Biochemist: How does a small protein grip a largely helical surface that mixes nonpolar side chains with histidines, hydroxyls and positive charges? Covering polar groups costs them their water, so they need something in return.

Structural biologist: That is the problem posed by this site on an N-terminal phage integrase SAM-like domain-containing protein from Clostridioides difficile. All the structures and binding changes we discuss are computed predictions, not experimental observations.

Biochemist: The target sequence is: MKEYENTGIMFDECEMNLAEYLDFWFNKYVILNCKYNTQESYRIHIQTHIKPALGHYKLKSLTPATLQNFINAKFRSNYSQSTLEVIRAILKKL

The starting design, a 90-residue minibinder, is: MMTEKQRKLFRKIFKNDIRGIEDEEAREYAIDYFSNQSDEELFKLFSFLTLLLLEGNDELLKEFKEAKKDEEFKKAFVKVVREVLEEEKQ

Co-folded model of the target and the binder:
Amino acid sequence: MKEYENTGIMFDECEMNLAEYLDFWFNKYVILNCKYNTQESYRIHIQTHIKPALGHYKLKSLTPATLQNFINAKFRSNYSQSTLEVIRAILKKL
Amino acid sequence: MMTEKQRKLFRKIFKNDIRGIEDEEAREYAIDYFSNQSDEELFKLFSFLTLLLLEGNDELLKEFKEAKKDEEFKKAFVKVVREVLEEEKQ
């Protein structure tokens, strides 16, 4: 991500939490590169699943184990494989 | 109008979803995140979750899709969501 200084303060992506990064990523990439139905699907899956459970983590603290535990929790909540695949696709594109 | 059977179903699935987050800090964050949504947004989010969780049960899914058109049902649904969030906070 390109840092842009207006006051001489450097922006450090390592201090950003996932919730903040998801908003940035959605507005910078998803809106420009995905069809509307895909945008809305991603938006609602982020809002209902990803942001609530993972949004508080700093980006630097996210590990493959953390992401797998999150996916496992959704499976235990009885979400379908099709739902899990959408969530995985979003996480992979981050 | 929400039936007692529907109310029990929604409470069960929402509690199960929240309790599925094993990490206590993550679960507390999720509860706070949902609790801070407007009634309109909360209805949208949990209605979507309900549709996903009822997948495969055609009778319940049809019943929910019809019931959610009713304004009194919508109000009762959001009330159930907020009750669950408050119960899981404690």
């Amino acid at each position: 991500m390109k840092e842009y200084e207006n006051t001489g303060i450097m922006f450090d992506e390592c201090e950003m939490n996932l919730a903040e990064y998801l908003d940035f990523w959605f507005n910078k990439y998803v809106i420009l590169n995905c069809k509307y139905n895909t945008q809305e699907s991603y938006r609602i899956h982020i809002q209902t699943h990803i942001k609530p459970a993972l949004g508080h983590y700093k980006l630097k603290s996210l590990t493959p184990a953390t992401l797998q535990n999150f996916i496992n929790a959704k499976f235990r909540s009885n979400y379908s494989q099709s739902t899990l695949e959408v969530i995985r696709a979003i996480l992979k594109k981050l | 109008m929400m039936t007692e059977k529907q109310r029990k179903l929604f409470r069960k699935i929402f509690k199960n979803d929240i309790r599925g987050i094993e990490d206590e800090e993550a679960r507390e964050y999720a509860i706070d995140y949902f609790s801070n949504q407007s009634d309109e947004e909360l209805f949208k989010l949990f209605s979507f979750l309900t549709l996903l969780l009822l997948e495969g049960n055609d009778e319940l899914l049809k019943e929910f899709k019809e019931a959610k058109k009713d304004e009194e049902f919508k109000k009762a649904f959001v009330k159930v969501v907020r009750e669950v969030l408050e119960e899981e906070k404690q």

The first trial puts methionine in place of the binder's Ala26. What does the alanine touch?

Structural biologist: From helix 2, it grazes the target's Pro52, Ala53, His56 and Tyr57. The mutation scores far below the start, and no reliable binding arrangement emerges. There may be too little room for a long side chain.

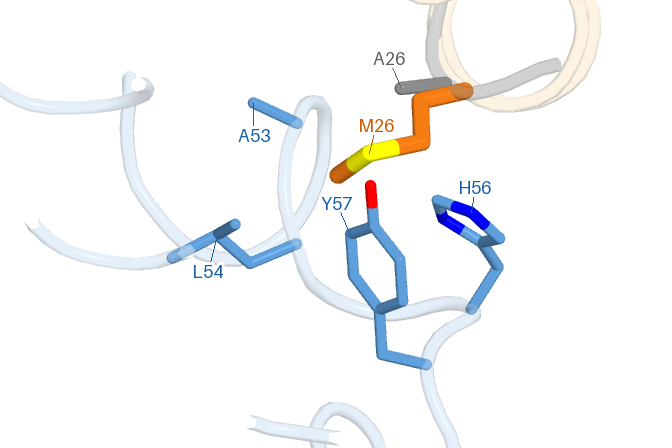
Methionine in place of Ala26, overlaid on the earlier pose near target Ala53, His56 and Tyr57, with the old side chain gray, the new one orange and target residues blue. These views use one predicted model apiece and draw its polar contacts as dashes; the text counts only contacts that most of the models share.

Biochemist: What about glutamate in place of Lys44, on the binder's helix 3?

Structural biologist: The lysine rests against the target's Ile44. Glutamate is predicted to strengthen binding and becomes the running best. It keeps that contact and forms a salt bridge with target Arg43, although binder Leu45 loses touch with target Thr48. Reversing the charge probably turns repulsion into attraction.

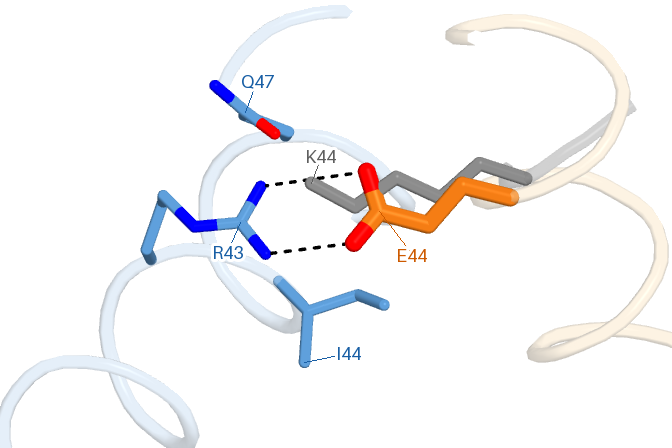
Glutamate in place of Lys44, beside target Arg43, Ile44 and Gln47.

Biochemist: With Glu44 carried forward, how does serine fare in place of Ala26?

Structural biologist: The alanine now brushes target Pro52, Ala53 and His56. Serine is predicted to impair binding severely, leaving the binder's placement uncertain. A hydroxyl may be costly to bury here. Taken with methionine, this suggests a spot for something both small and nonpolar.

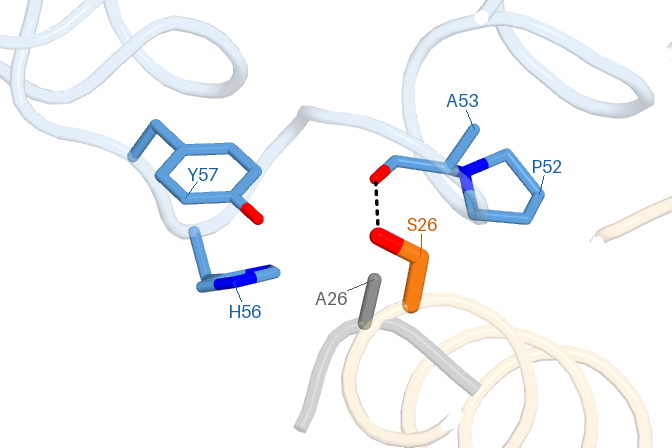
Serine in place of Ala26, near target Pro52, Ala53, His56 and Tyr57.

Biochemist: And lysine in place of the binder's Gln37?

Structural biologist: That glutamine lies in a loop, without lasting contact with the target. The variant scores above the running best and replaces it. Lysine makes no consistent contact either, so the interface contacts don't explain the gain.

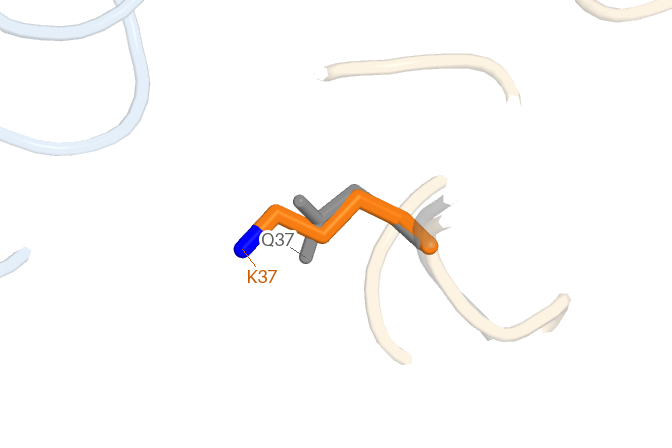
Lysine in place of Gln37, with no target residue close enough to show.

Biochemist: We now carry Glu44 and Lys37. What happens with leucine in place of Glu55?

Structural biologist: This glutamate, in a binder loop, hydrogen-bonds to target Ser80. Leucine is predicted to destabilize the complex greatly, and no dependable pose is found. Its side chain cannot hydrogen-bond, which may leave the serine without a partner.

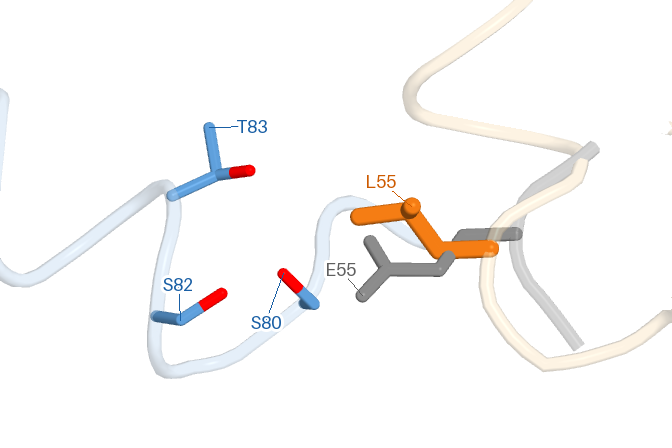
Leucine in place of Glu55, overlaid on the earlier pose near target Ser80, Ser82 and Thr83.

Biochemist: Take arginine in place of Tyr29, on the binder's helix 2.

Structural biologist: The tyrosine lies against target Pro52, Gly55 and His56. Arginine scores far below the running best, with no trustworthy placement. A flexible, charged chain may be a poor substitute for tyrosine's fit on that patch.

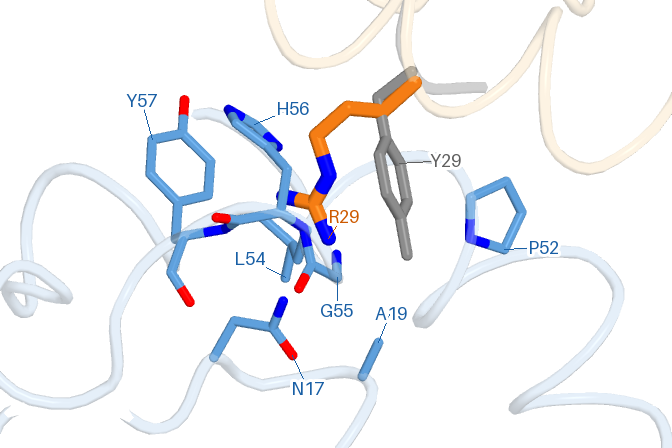
Arginine in place of Tyr29, overlaid on the earlier pose near target Pro52, Gly55 and His56.

Biochemist: What about a neutral residue, glutamine, in place of Tyr29?

Structural biologist: It replaces the same contacts with the target's proline, glycine and histidine. Predicted binding weakens sharply, and the arrangement is again unresolved. Added charge therefore seems not to be the whole problem.

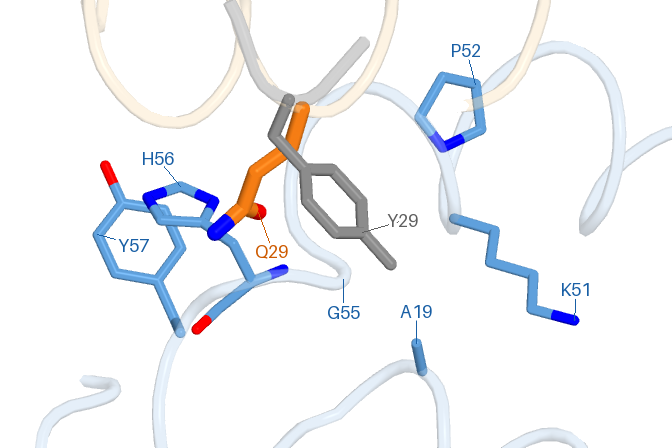
Glutamine in place of Tyr29, overlaid on the earlier pose near target Pro52, Gly55 and His56.

Biochemist: One helical turn along, what does tryptophan do in place of the binder's Tyr33?

Structural biologist: The tyrosine hydrogen-bonds to the backbone of target Gln47 and nestles against that residue, Lys51 and Pro52. Tryptophan is predicted to impair binding heavily, and yields no convincing complex. Its larger ring system probably cannot reproduce both the fit and the hydrogen bond.

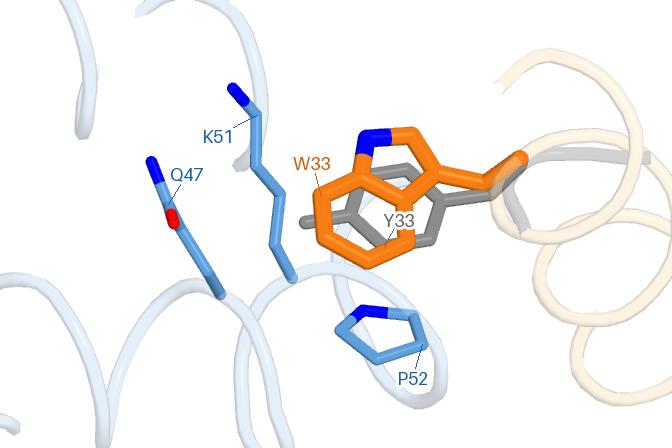
Tryptophan in place of Tyr33, overlaid on the earlier pose near target Gln47, Lys51 and Pro52.

Biochemist: On the binder's helix 3, how about tyrosine in place of Phe48?

Structural biologist: The phenylalanine presses against target Ile44, His45 and Thr48. This trial scores well below the running best, a large drop. Tyrosine retains Ile44 and His45 but loses Thr48, which binder Leu45 picks up. The added hydroxyl may push the ring out of position.

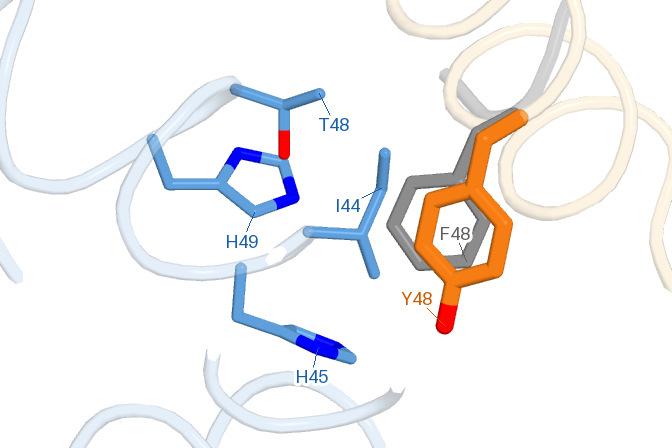
Tyrosine in place of Phe48, near target Ile44, His45, Thr48 and His49.

Biochemist: And lysine in place of the binder's Tyr29?

Structural biologist: Again the tyrosine's contacts are target Pro52, Gly55 and His56. The mutation is predicted to destabilize the complex severely, with no credible docking arrangement. Lysine's slender chain presumably cannot cover the surface as tyrosine does.

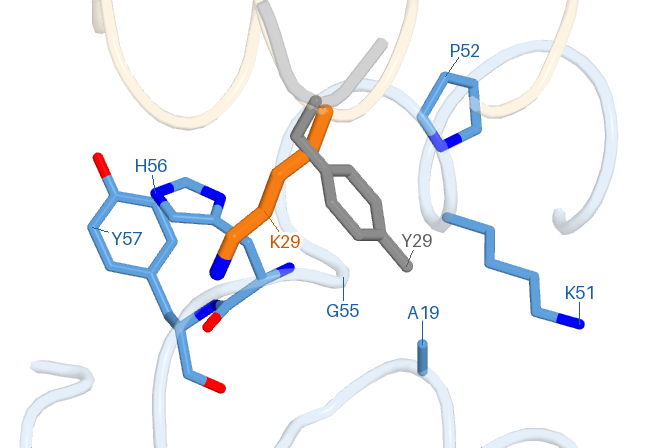
Lysine in place of Tyr29, overlaid on the earlier pose near target Pro52, Gly55 and His56.

Biochemist: What comes of histidine in place of the binder's Phe48?

Structural biologist: It replaces the ring spanning target Ile44, His45 and Thr48, and is predicted to weaken binding greatly. Histidine reaches only Ile44. Binder Leu45 gains contact with Thr48, but binder Leu49 loses it, and binder Glu44 comes away from target Ile44. A smaller, more polar ring seems to unsettle the neighboring packing too.

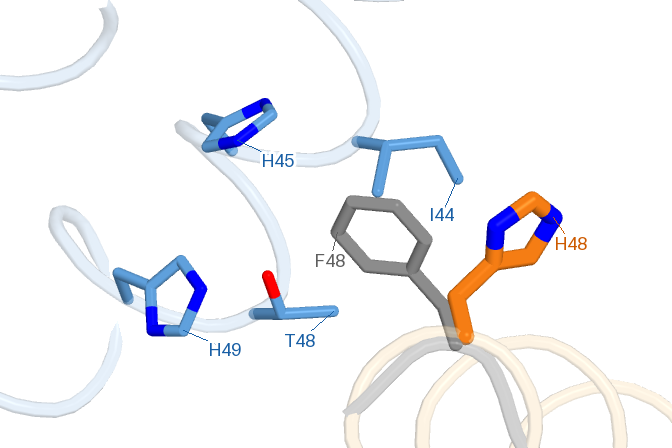
Histidine in place of Phe48, near target Ile44, His45, Thr48 and His49.

Biochemist: Then leucine in place of Phe48, which keeps the position nonpolar?

Structural biologist: The same contacts with target Ile44, His45 and Thr48 are at stake. Leucine scores far below the running best, and its pose cannot be trusted. Hydrophobicity alone appears insufficient, so shape probably matters.

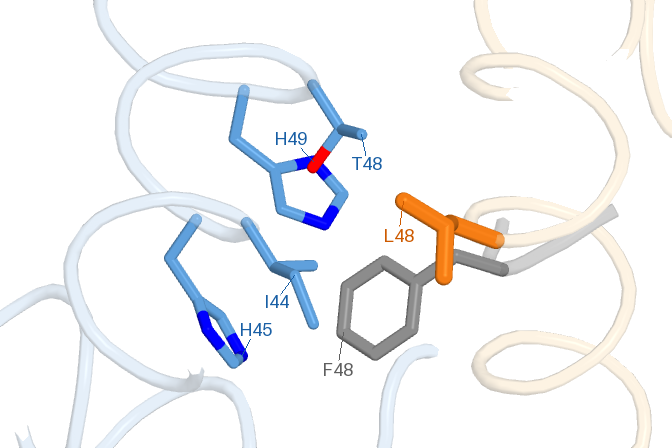
Leucine in place of Phe48, near target Ile44, His45, Thr48 and His49.

Biochemist: Further along helix 3, what about glutamate in place of the binder's Leu52?

Structural biologist: The leucine leans on target Tyr79. Glutamate is predicted to improve binding, and joins Glu44 and Lys37 in the running best. It still touches Tyr79, rests against Thr83, and hydrogen-bonds to His45, His49 and Thr83, all on the target. Its carboxylate likely satisfies polar groups that leucine cannot, while its carbon stem preserves some packing.

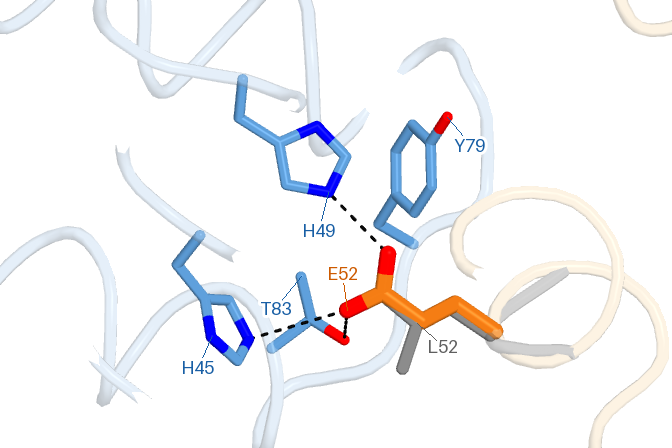
Glutamate in place of Leu52, among target His45, His49, Tyr79 and Thr83.

Biochemist: On that background, how does phenylalanine do in place of the binder's Tyr29?

Structural biologist: This removes just the hydroxyl from the residue covering target Pro52, Gly55 and His56. The variant falls far below the running best in score, without a reliable pose. So a ring alone seems inadequate. The hydroxyl apparently matters, but it has no identified hydrogen bond to the target, and the contacts don't say why.

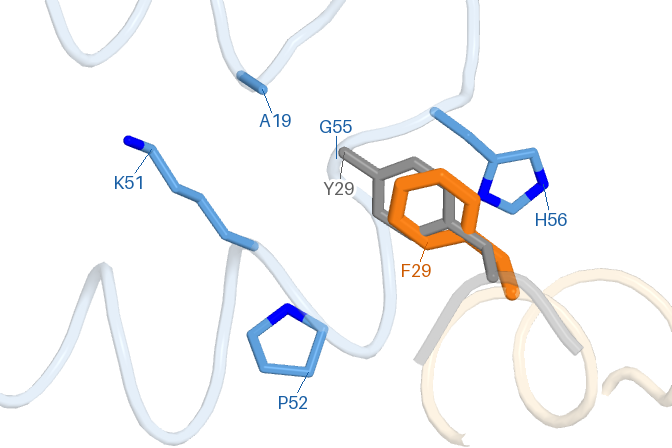
Phenylalanine in place of Tyr29, near target Pro52, Gly55 and His56.

Biochemist: And valine in place of the binder's Phe48?

Structural biologist: The phenylalanine still covers target Ile44, His45 and Thr48. Valine is predicted to weaken binding, though less drastically than the other replacements there. It touches only Ile44, probably being too short to span the patch. The contacts don't explain why its penalty is milder.

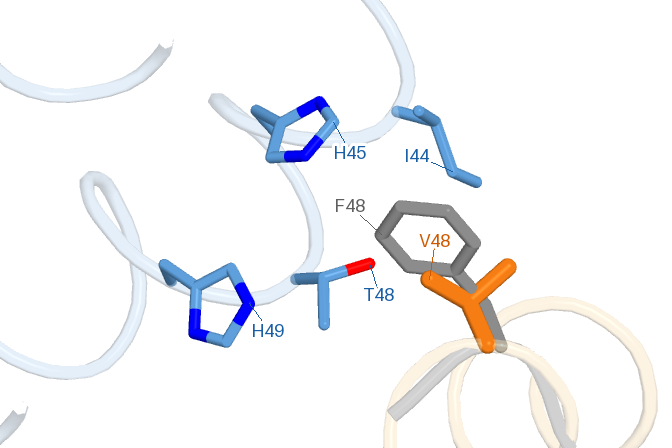
Valine in place of Phe48, near target Ile44, His45, Thr48 and His49.

Biochemist: What about serine in place of Asp17, on the binder's helix 1?

Structural biologist: The aspartate forms a salt bridge with target Lys74 and a hydrogen bond to Tyr79. Serine scores about level with the running best, which keeps its aspartate. The serine only skims Tyr79, and binder Glu52 loses its hydrogen bond to target His45. Perhaps the lost interactions add little beyond what water supplies.

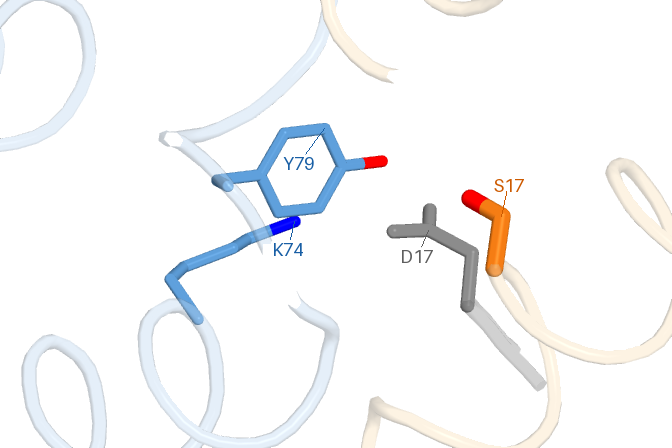
Serine in place of Asp17, near target Lys74 and Tyr79.

Biochemist: Which design comes out best overall?

Structural biologist: The one with lysine in place of Gln37 and glutamate in place of both Lys44 and Leu52. It scores far above the start, and its interface is predicted with confidence.

Its sequence is: MMTEKQRKLFRKIFKNDIRGIEDEEAREYAIDYFSNKSDEELFELFSFLTLELLEGNDELLKEFKEAKKDEEFKKAFVKVVREVLEEEKQ

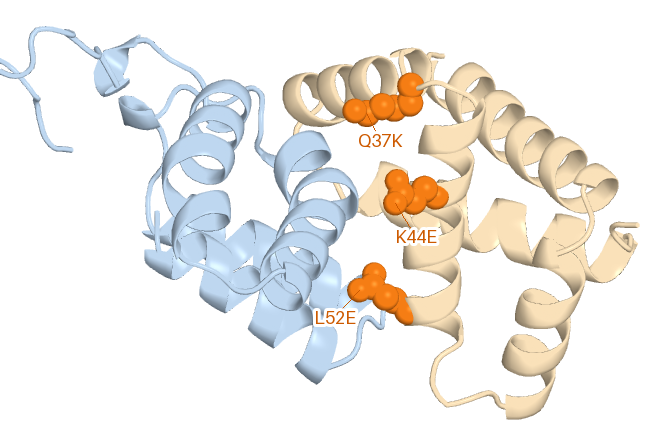
The final complex, with the target pale blue, the binder pale orange and the side chains that differ from the start as orange spheres.

Biochemist: So what does this target want from a binder?

Structural biologist: The predictions favor closely fitting aromatics: binder Tyr29 on target Pro52, Gly55 and His56, Tyr33 reaching the backbone of target Gln47, and Phe48 across target Ile44, His45 and Thr48. Binder position 26 appears to need a small, nonpolar residue. Binder Leu45, Leu49 and Leu53 add packing, though no trial tests them.

They also favor carboxylates facing polar partners: binder Glu44 at target Arg43, Glu52 at target His45, His49 and Thr83, and Glu55 at target Ser80. Binder Lys37 is favored for unclear reasons, while the salt bridge from binder Asp17 looks dispensable.

They argue against bulk or polarity at binder position 26, a positive charge facing target Arg43, leucine at binder positions 52 and 55, and even conservative swaps of those aromatics.